The starting design is a 94-residue helical minibinder that lays its second and third helices across strands, loops and a helix of its target, the insertion element iso-IS1n protein InsB from Shigella dysenteriae.

Target sequence: MALICELDEQWSFVGSKARQHWLWYAYNTKTGGVLAYTFGPRTDETCRELLALLTPFNIGMLTSDDWGSYGREVPKDKHLTGKIFTQRIERNNLTLRTRIKRLARKTICFSRSVEIHEKVIGTFIEKHMFY

Starting binder: NDPNSPAARRRARLMRRDADRALRRLLRDVPEEQAPLRKFLRIVIQMVRRAPTVYDVQDTLEQTLILLRAIPRGIAREIDRFLRRATYKYVLNQ

Backbone model:
């Protein structure tokens, strides 16, 4: 069964705003469940890593914003960009993006370690991946 | 009940054909300046053409409707109307 998924990313920082930290994830637009996630800088290499994690899924369509790495790395025959398709796709009852953002802010307050920051966020995502 | 039976495969082929025709009629009426919407419909057509069962065609159109909530209601209404009729014809009415 072919899936429609959305690619998204969130930044934060660990210790200093000069030390930006990025979470990348893909979610099923029908269910709101997370299909894959990774951490890394905003580069084409991190984009390729996320796409490789999606290989086990039969993806029929990928939606994203207009960021250049998505345009270079996502197969063009399946890739759809634009605010009309990524804006206001309601995730049921919860905005996963907002909950991850709140958790990232809380982790900054308690930890200056990238490893702890990633572990807290990763544990939360894995708890919600199969909704 | 067997999704690989000749009868089930024929139903899937007919449903894919009918869905393809309906989607191409919709695509024809979308103005050229709405390129993102035209590309969206072209991708949906490809997903329908690759769907092996009537249930996969049904699921593709349901996912499409979820995305179309933020787009002109005329297109969503036509896809929803097709989905209801085709579900009755090819999925339920056996």
């Amino acid at each position: 069964m072919a899936l429609i998924c959305e690619l998204d990313e969130q930044w934060s920082f660990v210790g200093s705003k000069a030390r930006q930290h990025w979470l990348w994830y893909a979610y099923n637009t029908k269910t709101g469940g997370v299909l894959a996630y990774t951490f890394g800088p905003r580069t084409d290499e991190t984009c390729r890593e996320l796409l490789a994690l999606l290989t086990p899924f039969n993806i029929g369509m990928l939606t994203s914003d207009d960021w250049g790495s998505y345009g270079r790395e996502v197969p063009k025959d399946k890739h759809l960009t634009g605010k009309i398709f990524t804006q206001r796709i309601e995730r049921n009852n919860l905005t996963l993006r907002t909950r991850i953002k709140r958790l990232a802010r809380k982790t900054i307050c308690f930890s200056r370690s990238v490893e702890i920051h990633e572990k807290v966020i990763g544990t939360f995502i894995e708890k919600h991946m199969f909704y | 009940n067997d999704p690989n039976s000749p009868a089930a495969r024929r139903r899937a082929r007919l449903m894919r054909r009918d869905a393809d025709r309906a989607l191409r009629r919709l695509l024809r009426d979308v103005p050229e300046e709405q390129a993102p919407l035209r590309k969206f419909l072209r991708i949906v057509i490809q997903m329908v053409r690759r769907a092996p069962t009537v249930y996969d065609v049904q699921d593709t159109l349901e996912q499409t409707l979820i995305l179309l909530r933020a787009i002109p209601r005329g297109i969503a209404r036509e896809i929803d109307r097709f989905l209801r009729r085709a579900t009755y014809k090819y999925v339920l009415n056996q």

The binder's Phe40, Ile43, Met47, Leu67 and Ile71 cover a hydrophobic patch that includes target Ile4, Met61, Leu80 and Phe85. Binder Lys39 and Gln63 hydrogen-bond to the target's backbone, while Asp59 and Glu62 form salt bridges with target Lys30. Every structure and binding outcome here is a computed prediction, not a measurement.

## Round 1: Ile43

Ile43 to Trp, in the second helix, yields a far looser predicted binder. Isoleucine fits against target Met61 and Lys78, whereas the tryptophan variant cannot be placed with confidence. The large ring probably lacks room. The starting design remains the running best.

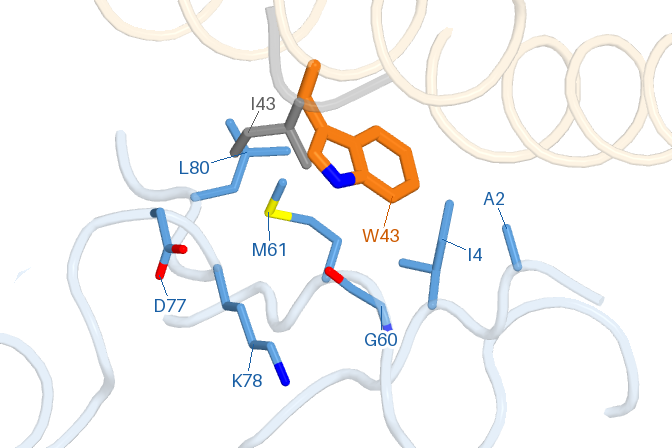
Ile43 to Trp near target Met61 and Lys78, with the old side chain gray, the new one orange and target residues blue. Only one of the repeated predictions is pictured each time, with dashes for its possible hydrogen bonds; the text goes by what most predictions agree on, which may be fewer bonds.

## Round 2: Phe40

With Phe40 swapped to Met, the target is expected to be held more tightly. Methionine keeps target Leu80 and Phe85 but gives up Met61. Binder Pro36 now meets target Phe85, and binder Leu67 shifts from target Ile4 and Ile89 to Met61 and Phe85. A flexible chain may let these neighbors settle better than a rigid ring does. The swap is kept.

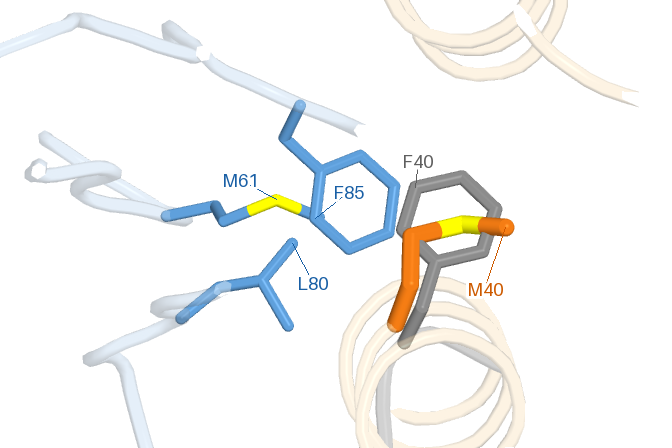
Phe40 to Met beside target Met61, Leu80 and Phe85.

## Round 3: Gln46

In predicted binding, Gln46 to Arg is neither a gain nor a loss. Glutamine has no lasting partner, while arginine reaches from the second helix to the backbone of target Asp77. This hydrogen bond may only repay the cost of immobilizing a long side chain. Gln46 stays.

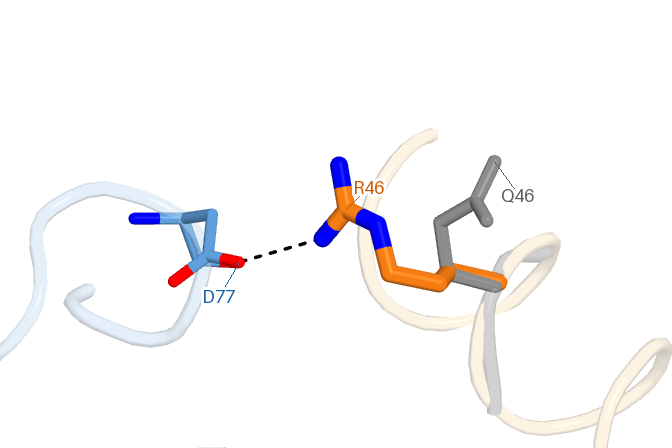
Gln46 to Arg beside target Asp77.

## Round 4: Asp59

The interaction between the target and the Asp59 to Ser variant is predicted to benefit slightly. This third-helix position still touches target Met1 but loses its salt bridge to target Lys30. That bridge may be dispensable because binder Glu62 also supplies one, though the contacts do not explain the gain. Ser59 joins Met40 in the running best.

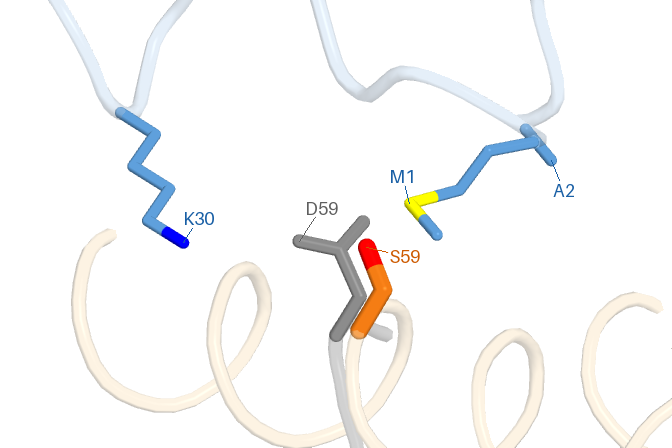
Asp59 to Ser with target Met1, Ala2 and Lys30.

## Round 5: Pro36, Arg50, Ser59, Thr60

Pro36 to Ser, Arg50 to Gln, Ser59 to Asp and Thr60 to Ile together yield a looser predicted binder. Serine only grazes target Phe85, where proline rested, and Asp59 restores the bridge to target Lys30. Neither Gln50 nor Ile60 engages the target. Thinner hydrophobic contact may contribute, but no swap can be singled out, and none is kept.

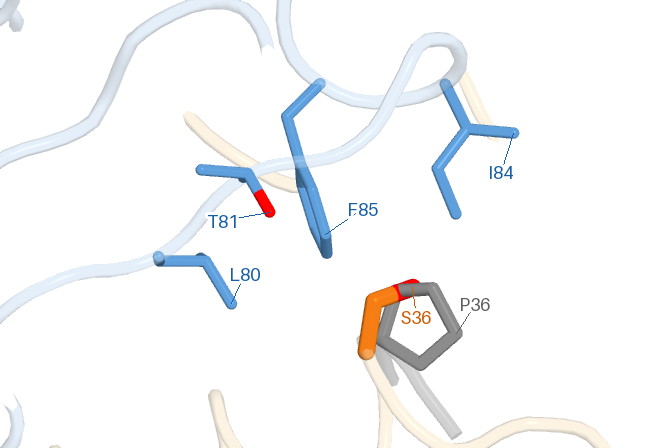
Pro36 to Ser near target Leu80, Thr81, Ile84 and Phe85.

## Round 6: Pro36

Should Pro36 to Tyr be adopted, the target is expected to be held more weakly. Tyrosine spreads over target Leu80, Thr81, Gly82, Ile84 and Phe85, but binder Met40 loses target Phe85 and binder Ile71 loses target Ile84. Despite new contacts elsewhere, the ring seems to displace useful packing. Pro36 stays.

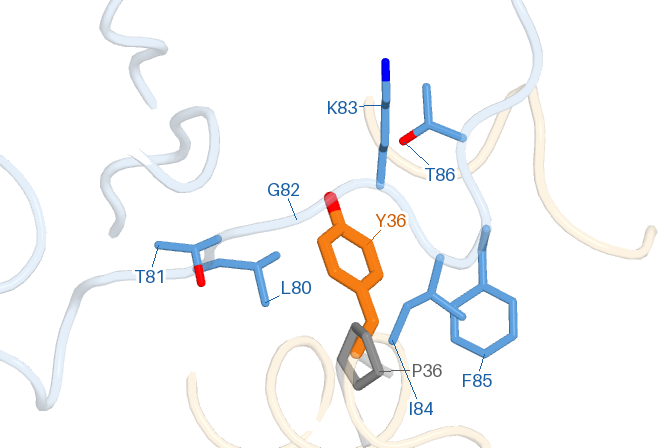
Pro36 to Tyr along target Leu80 through Thr86.

## Round 7: Gln46

Gln46 to Arg, now alongside Ser59, is level with the running best in modelled binding. The hydrogen bond to target Asp77's backbone reappears, and binder Leu67 trades target Met61 for Thr63. Again the extra bond brings no evident advantage, and the swap is left out.

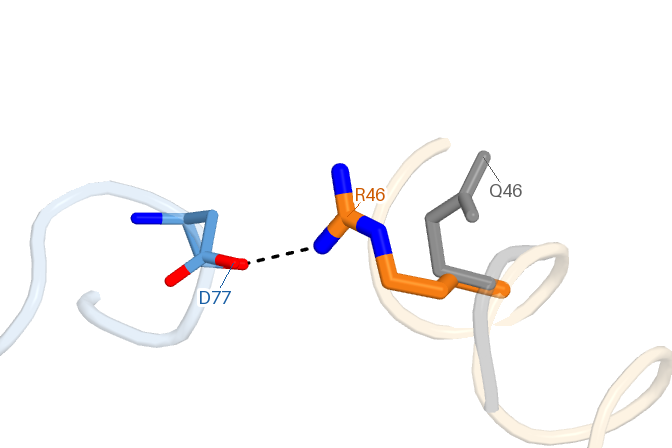
Gln46 to Arg with target Asp77.

## Round 8: Ile43, Met47, Leu68, Ile71

With Ile43 to Phe, Met47 to Ser, Leu68 to Val and Ile71 to Phe, the computed interaction suffers greatly. No reliable bound arrangement emerges. Met47 ordinarily covers target Ala2, Ile4, Gly60 and Met61, which a small serine could hardly do, and Phe43 may crowd its site. These effects cannot be separated, and the set is dropped.

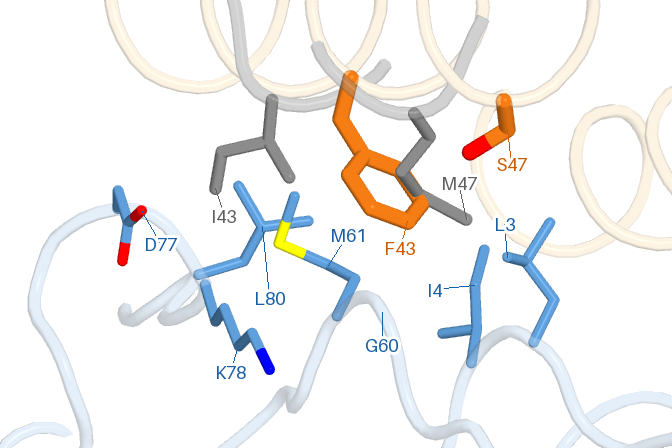
Ile43 to Phe and Met47 to Ser near target Ile4, Gly60, Met61 and Lys78.

## Round 9: Arg49, Arg50, Val54, Leu67

Arg49 to Ala, Arg50 to Glu, Val54 to Ala and Leu67 to Val yield a looser binder in the prediction. The first three positions have little or no target contact. Val67 keeps target Phe85 and gains a backbone hydrogen bond with target Arg88, but leaves target Met61. Shorter reach could matter, as could binder Arg69 approaching the like-charged target Arg88. The running best stands.

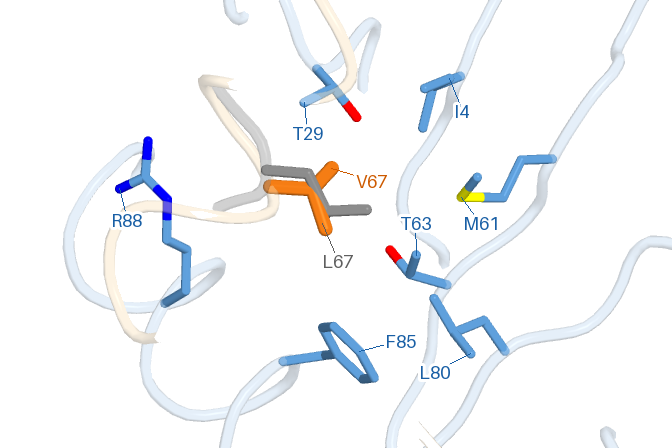
Leu67 to Val among target Met61, Phe85 and Arg88.

## Round 10: Ile43

Should Ile43 to Leu be adopted, the target is expected to be held about as tightly. Leucine preserves the contacts with target Met61 and Lys78 and adds Asp77, with some reshuffling elsewhere. The site appears to accept an aliphatic chain of the same size. Ile43 is retained.

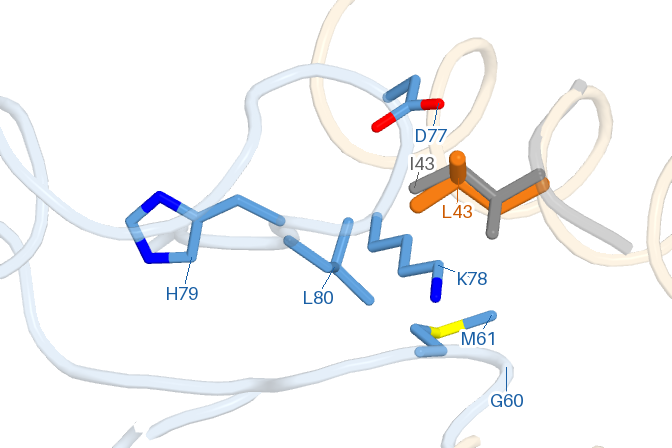
Ile43 to Leu beside target Met61, Asp77 and Lys78.

## Round 11: Met40, Met47, Gln63, Arg69

In predicted binding, combining Met40 to Trp, Met47 to Leu, Gln63 to Leu and Arg69 to Lys is a large step backward. The binder's placement becomes uncertain. Leucine's side chain cannot reproduce Gln63's hydrogen bonds to the backbone of target Ala2 and Ile4, and two methionines on the hydrophobic patch are replaced as well. Any of these could be responsible, and all four swaps are discarded.

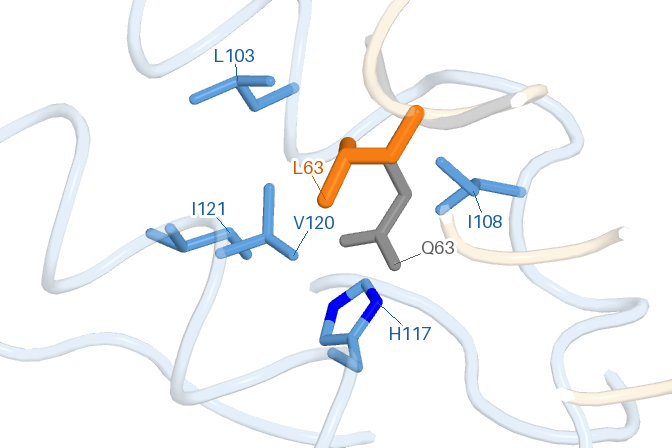
Gln63 to Leu, with the old binder overlaid on the new pose, near target Leu103, Ile108 and His117.

## Round 12: Leu37, Ile43, Glu62, Ile71

For the variant with Leu37 to Trp, Ile43 to Gln, Glu62 to Trp and Ile71 to Met, the modelled interaction suffers badly. Without a trustworthy complex, the causes are conjecture: Gln43 would bring a polar group to target Met61, and Trp62 removes the remaining salt bridge to target Lys30. Nothing is carried forward.

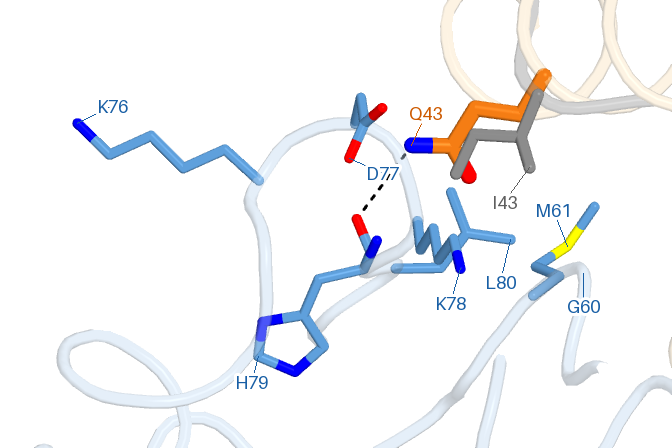
Ile43 to Gln near target Met61, Lys78 and Leu80.

## Round 13: Arg69

Arg69 to Ala yields a binder predicted to roughly match the running best. This third-helix arginine only brushes target Arg88 and Glu90, and alanine makes no lasting contact, so the side chain seems to contribute little. Arg69 stays.

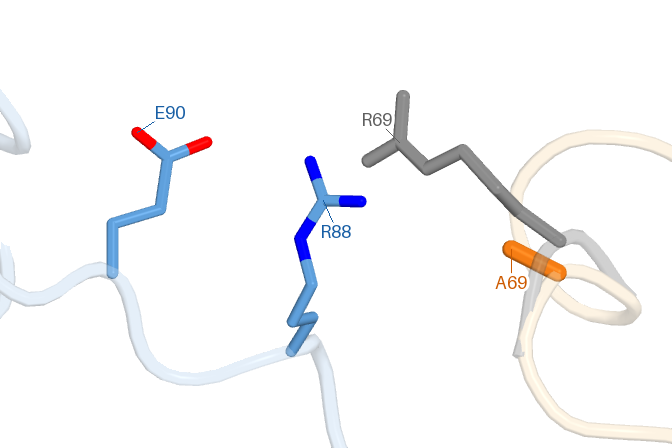
Arg69 to Ala with target Arg88 and Glu90.

## Round 14: Lys39

With Lys39 swapped to Trp, the target is expected to be held far more weakly. Lysine hydrogen-bonds to the backbone of target Lys76 and His79, while the variant finds no convincing fit. A rigid indole probably cannot stand in for that slender, amine-tipped chain. Lys39 stays.

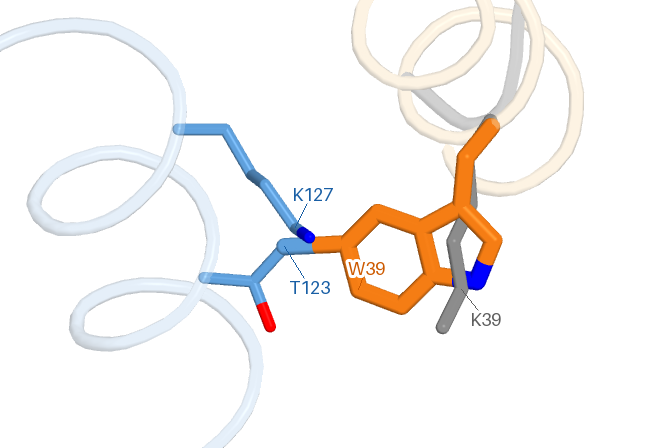
Lys39 to Trp, with the old binder overlaid on the new pose, near target Thr123 and Lys127.

## Round 15: Ala8, Pro36, Ala70, Arg73

In predicted binding, the set of Ala8 to Gly, Pro36 to Lys, Ala70 to Gly and Arg73 to Pro improves on the running best. Lys36 keeps proline's contact with target Phe85 and adds a salt bridge to target Asp66, plus hydrogen bonds to target Thr81's backbone and side chain. Gly70 only skims the target, and positions 8 and 73 have no steady partner there. Lys36 is a plausible contributor, but it is not tested alone. All four swaps are kept.

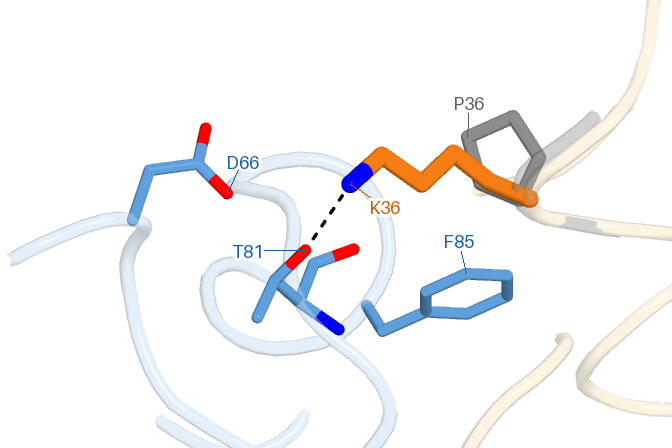
Pro36 to Lys with target Asp66, Thr81 and Phe85.

## Round 16: Thr64

The interaction between the target and the Thr64 to Lys variant is predicted to suffer severely. Threonine, on the third helix, sits just within reach of target Ile4, and with lysine no dependable complex appears. A long, charged chain probably fits poorly beside that hydrophobic surface. Thr64 stays.

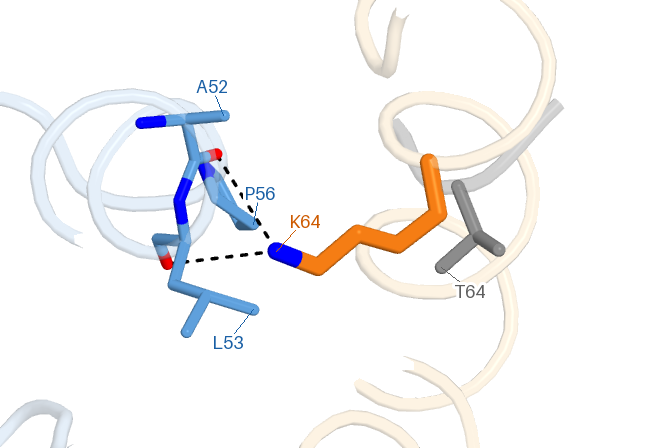
Thr64 to Lys, with the old binder overlaid on the new pose, near target Ala52, Leu53 and Pro56.

## Round 17: Lys39, Met40, Ser59, Arg69

Lys39 to Gln, Met40 to Gly, Ser59 to Val and Arg69 to Gln yield a far looser predicted binder. Its position on the target is unresolved. Glycine removes the side chain covering target Leu80 and Phe85 and may destabilize the second helix, while glutamine may miss Lys39's backbone partners. The blame cannot be apportioned, and the set is rejected.

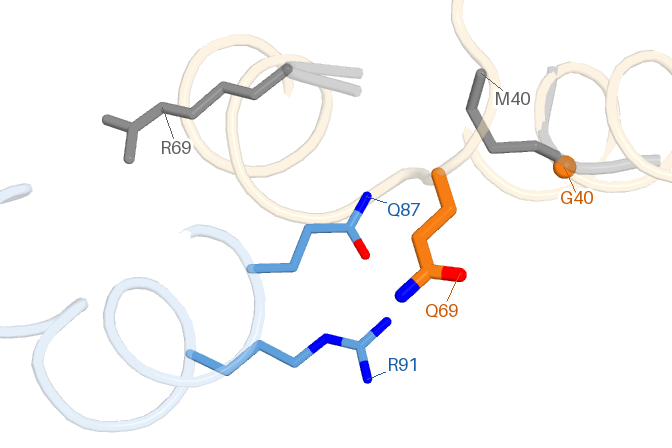
Arg69 to Gln and Met40 to Gly, with the old binder overlaid on the new pose, near target Gln87 and Arg91.

## The resulting design

The overall best is the round 15 design: NDPNSPAGRRRARLMRRDADRALRRLLRDVPEEQAKLRKMLRIVIQMVRRAPTVYDVQSTLEQTLILLRGIPPGIAREIDRFLRRATYKYVLNQ

It carries Ala8 to Gly, Pro36 to Lys, Phe40 to Met, Asp59 to Ser, Ala70 to Gly and Arg73 to Pro. It is predicted to bind far better than the start, with moderate confidence in the modelled interface.

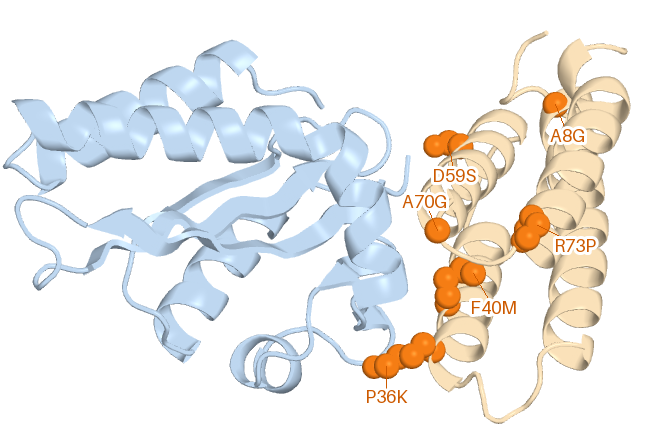
The final complex, with the target pale blue, the binder pale orange and side chains that differ from the start as orange spheres.

The predictions favor medium-sized hydrophobic side chains over target Ile4, Met61, Leu80 and Phe85: methionine at binder position 40 and isoleucine or leucine at 43, supported by Met47, Leu67 and Ile71. Around them they favor polar anchors, with binder Lys39 and Gln63 bonding to the target's backbone and Glu62 pairing with target Lys30, while a small serine suffices at 59. Binder Lys36, reaching target Asp66 and Thr81, is favored as part of a group of swaps.

The predictions argue against bulky aromatic rings at binder positions 36, 39 and 43, against lysine at 64, and against replacing several core contacts at once. Adding arginine at 46 or removing it at 69 makes little computed difference.